Engineer: The target is a small secreted protein from Penicillium.

Target sequence: MQISQLLLATGLFASSIFAAPIANSDWTIRDMKRVCNSENTSCTWTFGIDSGSGITDCTYVVEADDASHADGGLSKCGEYSVSSGWSGQFDPTNGFTTFSVVNDETRQQIWPGYEDSQLVSGEVVKPDQSYPPTALP

Starting minibinder: MEELLKKAEKYYKRLENQEEYLKLTREEFEEIAEILEEFLSLSEEERHKFVRELMKREGLSVDNEEDRQKAIKVYAKIRGYIFYKALER

Co-folded model of the target and the binder:
């Protein structure tokens, strides 16, 4: 966990891997859950975006036929722009959803991803998932 | 299909590695976006075969959860680029 953060900074700091706890750079998606209506025409994703400087609560709604397998559109959560897409490219019976979460001010982003098997209606995904933010290209 | 697989292989490890990802140029990302567009135009059966074969060439299996997580991260970065281009407008 901490080792991956240090390795991302440089490939030269083998001994300093444990010396960079002051760089709190990973974003954590907190309390992710998805709730879809019984007709699967609306799925509501709720989660917190924790950049280490505060938590932005997000409610992200996807409305479509077969909503749990649909692409979501652009939506704003505070300073973040969020979008999502579903893919069944491995197996249509266990697909996955990816998000793009962009901080519009800092121009950094993360790409959270959740397999369908992680998403039990009404239950929070555990553990929370963390990602190193990356500058926009 | 073989041509598309070779194009995708060209970029896979560079997308997977964060340091290499940051070195990709706008032109290279545009080529990656074209690869995704062609992939999405394939039939469902062809897409499943493509993903299994591409992962196999990278030493990964679609049947292994950890390997799927690695491939999801690569795919998410490609999808994220397309979203980023939309934000620029």
């Amino acid at each position: 966990m901490q080792i991956s953060q240090l390795l991302l900074a440089t490939g030269l700091f083998a001994s300093s891997i444990f010396a960079a706890p002051i760089a709190n750079s990973d974003w954590t998606i907190r309390d992710m859950k998805r709730v879809c209506n019984s007709e699967n025409t609306s799925c509501t994703w709720t989660f917190g975006i924790d950049s280490g400087s505060g938590i932005t609560d997000c409610t992200y709604v996807v409305e479509a036929d077969d909503a749990s397998h649909a692409d979501g559109g652009l939506s704003k959560c505070g300073e973040y722009s969020v979008s999502s897409g579903w893919s069944g490219q491995f197996d249509p019976t266990n697909g996955f959803t990816t998000f793009s979460v962009v901080n519009d001010e800092t121009r950094q982003q993360i790409w959270p991803g959740y397999e369908d098997s992680q998403l039990v209606s009404g239950e929070v995904v555990k553990p929370d998932q963390s990602y190193p933010p990356t500058a926009l290209p | 299909m073989e041509e598309l697989l070779k194009k995708a292989e060209k970029y896979y490890k560079r997308l997977e590695n964060q340091e290499e990802y940051l070195k990709l140029t706008r032109e290279e990302f545009e080529e990656i976006a074209e690869i995704l567009e062609e992939f999405l135009s394939l039939s469902e059966e062809e897409r499943h075969k493509f993903v299994r074969e591409l992962m196999k060439r990278e030493g990964l299996s679609v049947d292994n959860e950890e390997d799927r997580q690695k491939a999801i991260k690569v795919y998410a970065k490609i999808r994220g680029y397309i979203f980023y281009k939309a934000l620029e407008r």

Analyst: All structures and outcomes here are computed predictions, not measurements.

Engineer: What does H48L+A76T do?

Analyst: It is predicted to bind worse. On binder helix 4, Leu48 still touches target Gln89 and Pro92 but lacks histidine's hydrogen bond to the Gly88 backbone. On helix 5, Ala76 fits against target Thr98 and Trp111, whereas the branched threonine only grazes them. Either swap could be responsible, and neither is kept.

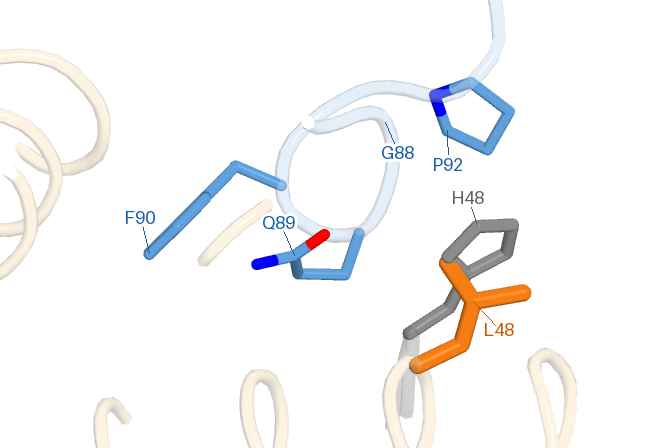
H48L near target Gly88, Gln89 and Pro92, with the old side chain gray, the new one orange and target residues blue. Only one of the repeated predictions is pictured each time, with dashes for its possible hydrogen bonds; the discussion ignores those that don't recur across predictions.

Engineer: And S41A+I72R on the starting design?

Analyst: The modelled interaction gets stronger, making this the best design so far. On helix 5, Arg72 preserves isoleucine's packing against target Phe90, Phe96 and Glu115, and takes over from binder Arg68 in a salt bridge to Glu115. A long, greasy stem with a positive tip plausibly suits this aromatic and acidic patch. Position 41, on helix 3, has no lasting target contact, though its contribution cannot be separated. Both swaps carry forward.

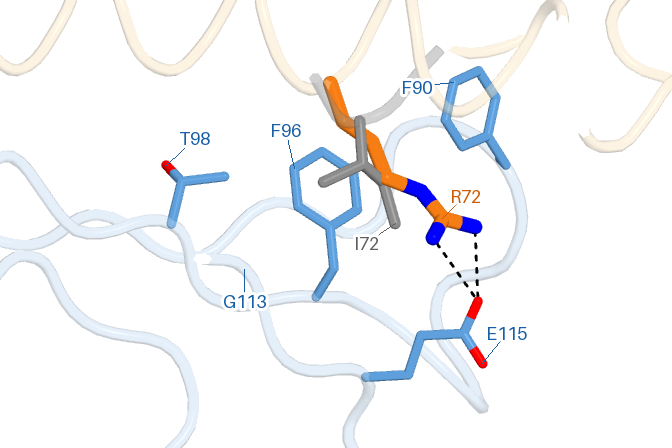
I72R beside target Phe90, Phe96 and Glu115.

Engineer: How does L22I+R79F compare with that?

Analyst: It is expected to reduce affinity. Phe79, on helix 5, lies against target Asp71, Ser84 and Gly85, but has no charge to maintain arginine's salt bridge with Asp71. On helix 2, Ile22 keeps leucine's contact with target Ala135 and loses Pro137. Both swaps are dropped.

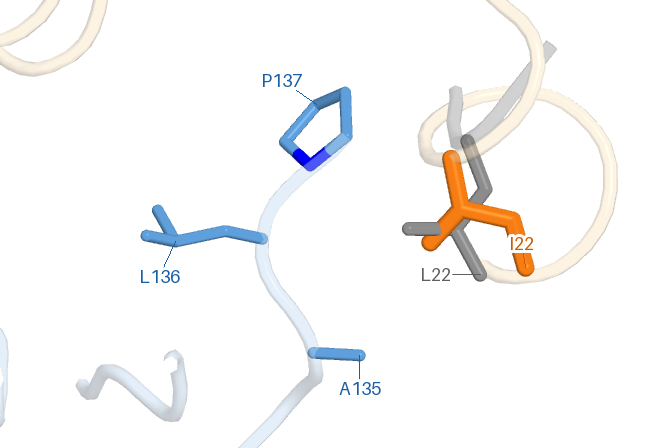
L22I beside target Ala135, Leu136 and Pro137.

Engineer: What about H48F+L87F?

Analyst: This mutant is predicted to bind better and becomes the best design so far. Binder Phe48 rests against target Gln89 and Pro92, giving up the Gly88 hydrogen bond. Aromatic rings often stack well on proline, which may compensate. On helix 5, Phe87 loses leucine's contact with target Leu74 and finds no steady replacement. The contacts alone don't explain the gain or show which swap supplies it.

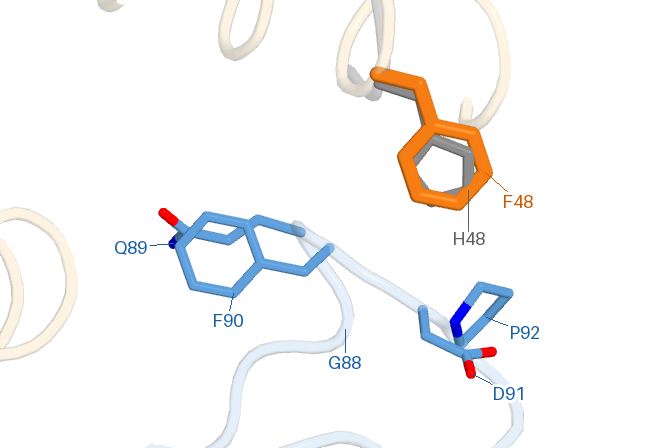
H48F with the target loop from Gly88 to Pro92.

Engineer: Building on that, what does F48Q+K77R give?

Analyst: A much weaker modelled interaction. Binder Gln48 retains target Pro92 but loses Gln89, suggesting that a flexible amide covers this loop less well than the ring. Position 77, on helix 5, touches target Trp111 as either lysine or arginine. Elsewhere, binder Lys85 comes near target Arg107, a potentially repulsive pairing.

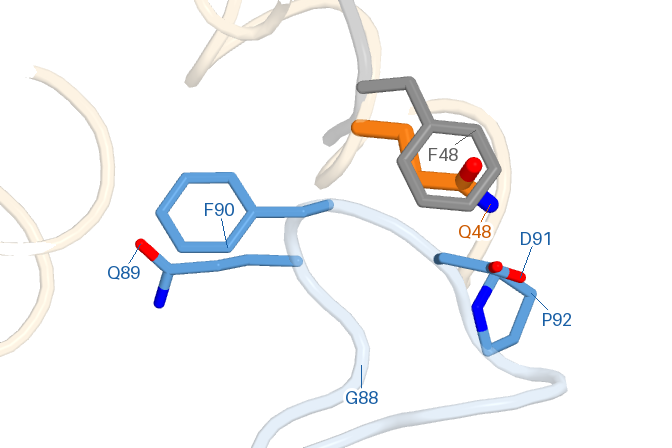
F48Q near target Gln89, Phe90 and Pro92.

Engineer: And F48Q+Y84L?

Analyst: That is predicted to destabilize the complex. Binder Gln48 again loses target Gln89. On helix 5, Tyr84 nestles among target Leu74, Ser81, Val102 and Leu136 while hydrogen bonding to Asp104. Leucine is shorter and has no hydroxyl, so it only skims the hydrophobic residues and cannot make that bond.

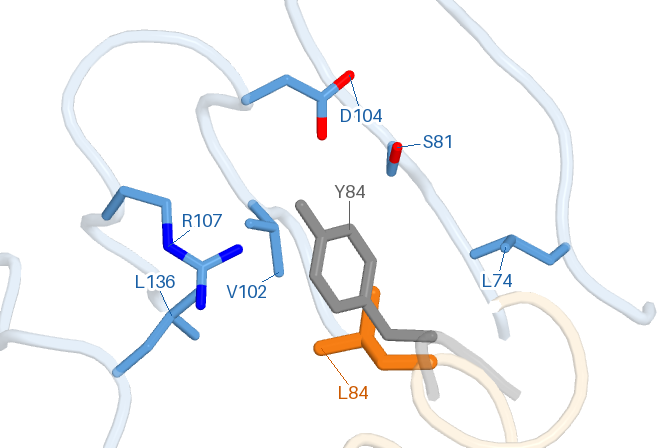
Y84L among target Leu74, Val102, Asp104 and Leu136.

Engineer: What happens with Y75R+E88Q, both on helix 5?

Analyst: Predicted binding is worse. Binder Tyr75 hydrogen bonds to the backbone of target Trp86 and packs against Ser87 and Phe96. Arginine bonds to target Ser87 and Gln89 instead, which may not repay the lost aromatic packing. Binder position 88 makes no stable target contact in either form.

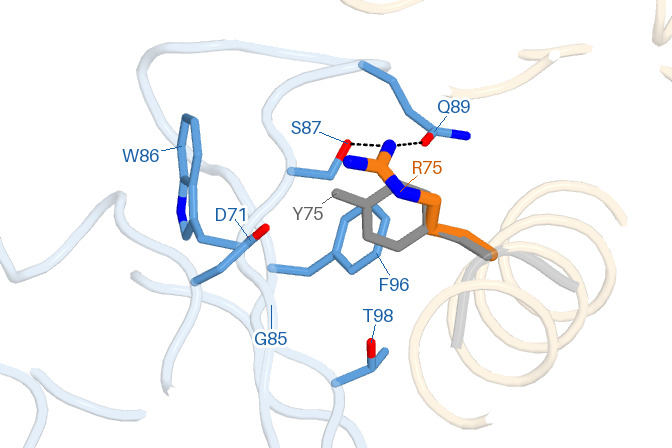
Y75R near target Trp86, Ser87, Gln89 and Phe96.

Engineer: How does V62Y+R79N fare?

Analyst: It is expected to reduce affinity sharply. In a binder loop, Tyr62 keeps valine's contact with target Phe90 and adds a hydrogen bond to its backbone. However, the short, neutral Asn79 loses the salt bridge to target Asp71. The binder also shifts on the target, so the cause may extend beyond either site.

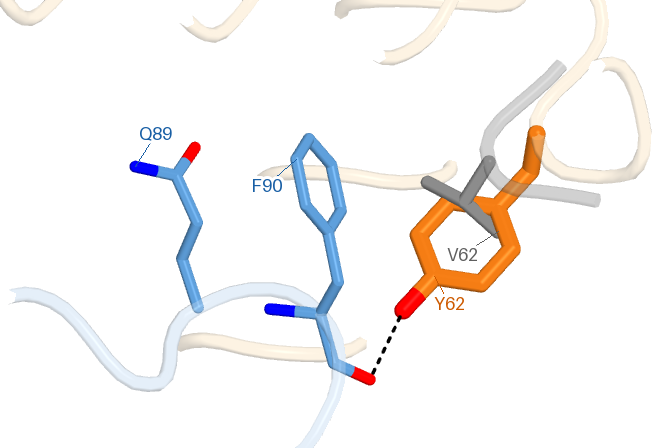
V62Y beside target Gln89 and Phe90.

Engineer: What is the result of F48Y+R68Y?

Analyst: The mutant is predicted to bind far worse. Binder Tyr48 keeps target Pro92 but loses Gln89. On helix 5, Tyr68 stays against target Phe90 and gains a hydrogen bond to Glu115. Yet the binder repositions, and helix 2 loses contacts with target Gln109, Ala135 and Pro137, which may outweigh the new bond.

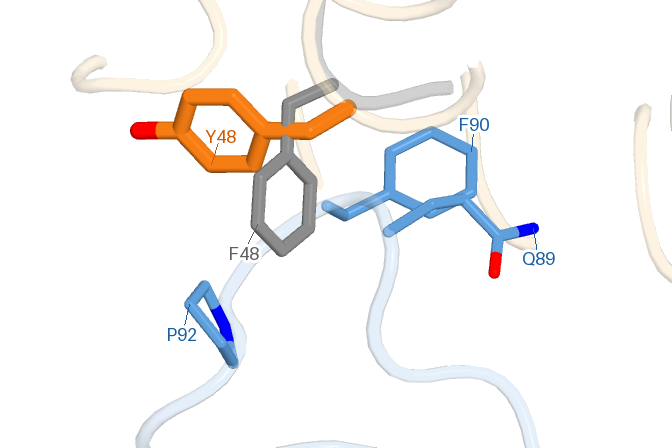
F48Y near target Gln89, Phe90 and Pro92, with the old binder overlaid on the new pose.

Engineer: And Y21I+F48L?

Analyst: The modelled interaction weakens greatly. On helix 2, Tyr21 hydrogen bonds to target Gln109 and lies against Trp111 and Pro137, while isoleucine merely brushes Pro137. Binder Leu48 keeps target Gln89 and Pro92 and adds Phe90. That points toward the missing tyrosine, though the swaps aren't tested apart.

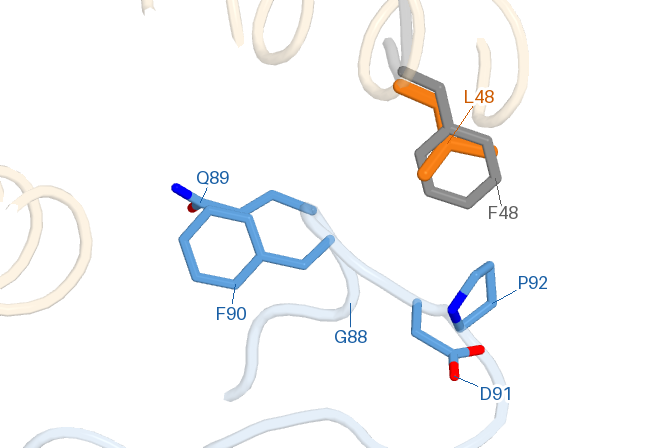
F48L beside target Gln89, Phe90 and Pro92.

Engineer: What does Y75T+Y84I do?

Analyst: It is predicted to destabilize the complex severely. Binder Thr75 hydrogen bonds to target Gln89 but gives up Trp86, Ser87 and Phe96. Of the target residues around binder Tyr84, isoleucine reaches only Val102. These short, branched side chains probably cannot span the distances that the tyrosines do.

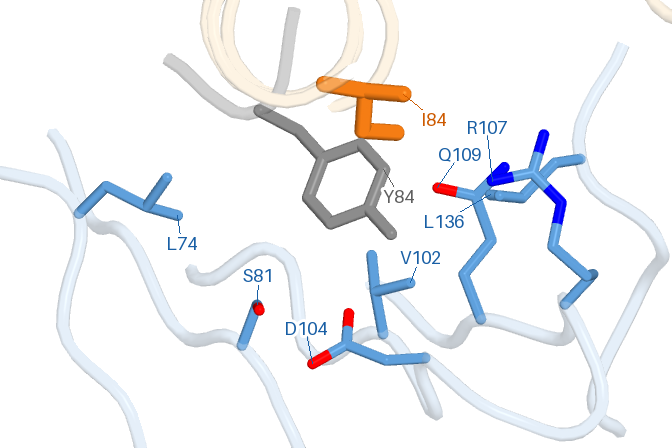
Y84I among target Leu74, Val102, Asp104 and Leu136.

Engineer: How about R68W+G80H?

Analyst: Predicted binding is far worse, and the binder can no longer be placed reliably, so its new contacts are unknown. Beforehand, binder Arg68 touches target Phe90, and Gly80, also on helix 5, sits just against target Ser83 and Ser100. Histidine may not fit there, but the bulky tryptophan could also be responsible.

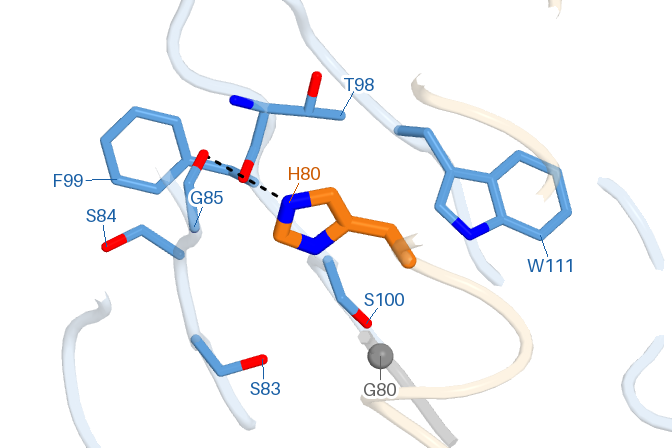
G80H with target Ser83, Thr98, Ser100 and Trp111.

Engineer: What comes of L22N+F48Q?

Analyst: A large drop in expected affinity. Binder Leu22 packs against target Ala135, which the polar asparagine hardly reaches, and binder Gln48 again loses target Gln89. Binder Tyr75 also loses its backbone hydrogen bond to target Trp86. Removing hydrophobic surface at two separate sites may loosen the wider interface.

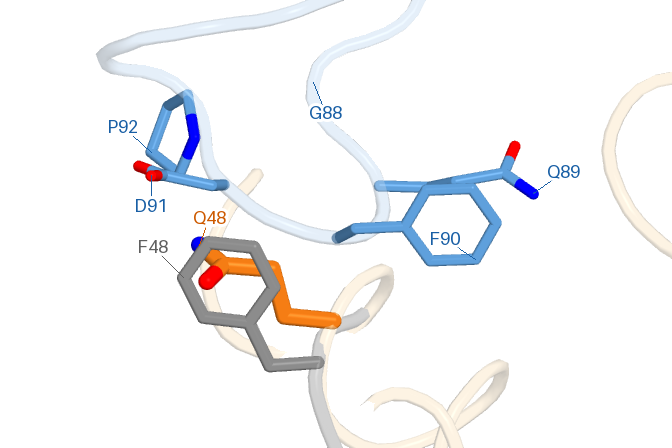
F48Q with the target loop from Gly88 to Pro92.

Engineer: And E44S+V62N?

Analyst: This mutant is predicted to bind much worse. On helix 4, Glu44 leans on target Pro92, and the shorter serine scarcely meets it. Binder Asn62 keeps target Phe90 and bonds to its backbone. Meanwhile, binder Phe48 trades target Gln89 and Pro92 for Phe90, so a poorer grip on that loop may explain the loss.

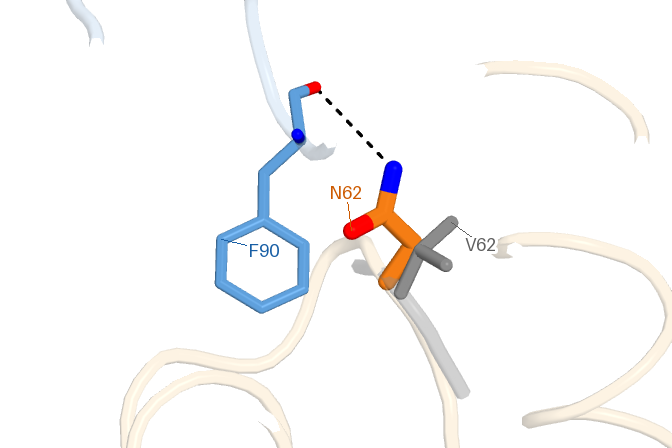
V62N beside target Phe90.

Engineer: What does L24A+R79D give?

Analyst: The modelled interaction is far weaker, with no dependable placement of the binder. Aspartate would put a negative charge where binder Arg79 pairs with target Asp71, plausibly turning attraction into repulsion. Leu24, in a binder loop, only grazes target Pro137, so it seems the less likely cause.

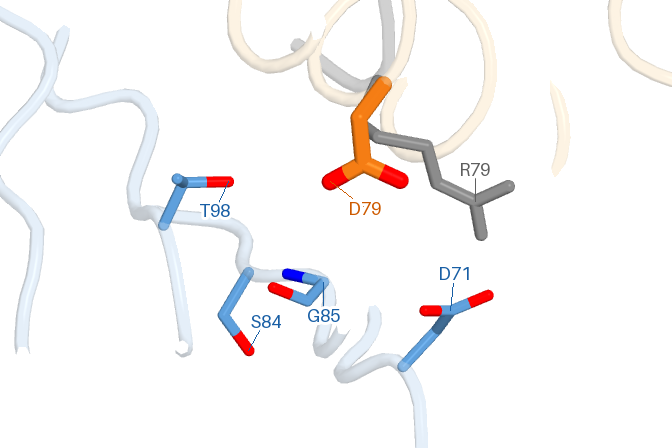
R79D near target Asp71, Ser84 and Gly85, with the mutant overlaid on the earlier design's pose.

Engineer: How does F83E+Y84M do?

Analyst: It is expected to reduce affinity greatly. On helix 5, Phe83 spreads over target Asp71, Gly72, Gly73 and Ser83. Glutamate keeps only Ser83, and Asp71 may repel its charge. Binder Met84 retains just target Leu136, losing tyrosine's other packing and its bond to Asp104.

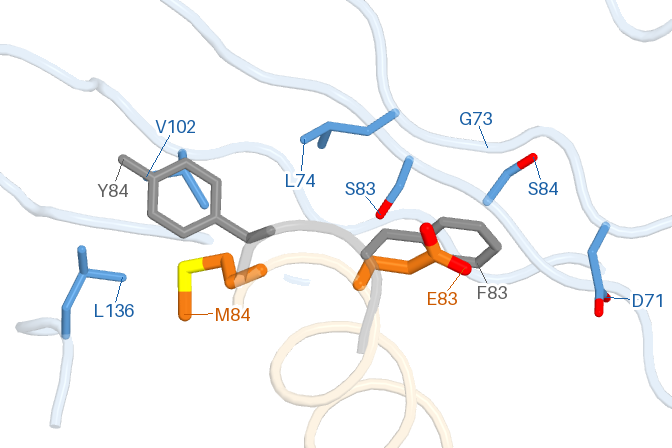
F83E+Y84M near target Asp71, Ser83, Val102 and Leu136.

Engineer: Which design is best overall?

Analyst: The one carrying S41A+H48F+I72R+L87F, which is predicted to bind far better than the start.

Its sequence: MEELLKKAEKYYKRLENQEEYLKLTREEFEEIAEILEEFLALSEEERFKFVRELMKREGLSVDNEEDRQKARKVYAKIRGYIFYKAFER

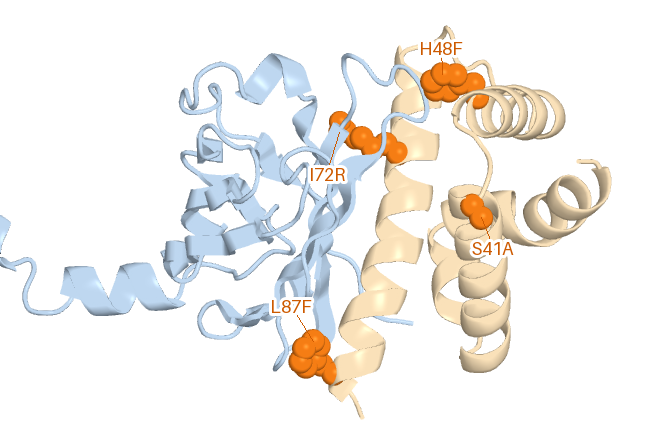
The whole final complex, with the target pale blue, the binder pale orange and side chains that differ from the start as orange spheres.

Engineer: So what does this target want from a binder?

Analyst: The swaps come in pairs, so individual preferences are inferences. Along binder helix 5, the predictions favor tyrosines at 75 and 84 that both pack and hydrogen bond, a phenylalanine at 83, and a positive Arg79 facing target Asp71. They also favor arginine at 72, against target Phe96, although its Glu115 salt bridge is absent from the final complex. Positions 76 and 80 seem best kept small.

Around that helix, they favor binder Phe48 and Glu44 against target Pro92, binder Val62 in the hydrophobic cluster around target Phe90, and binder Tyr21 and Leu22 against the target's C-terminal tail.

They disfavor mutants that replace those aromatic residues, remove or reverse the charge at 79, or add bulk at 76 or 80. A new hydrogen bond is not enough to improve predicted binding when established packing or a salt bridge is lost with it in mutants such as V62Y+R79N and E44S+V62N.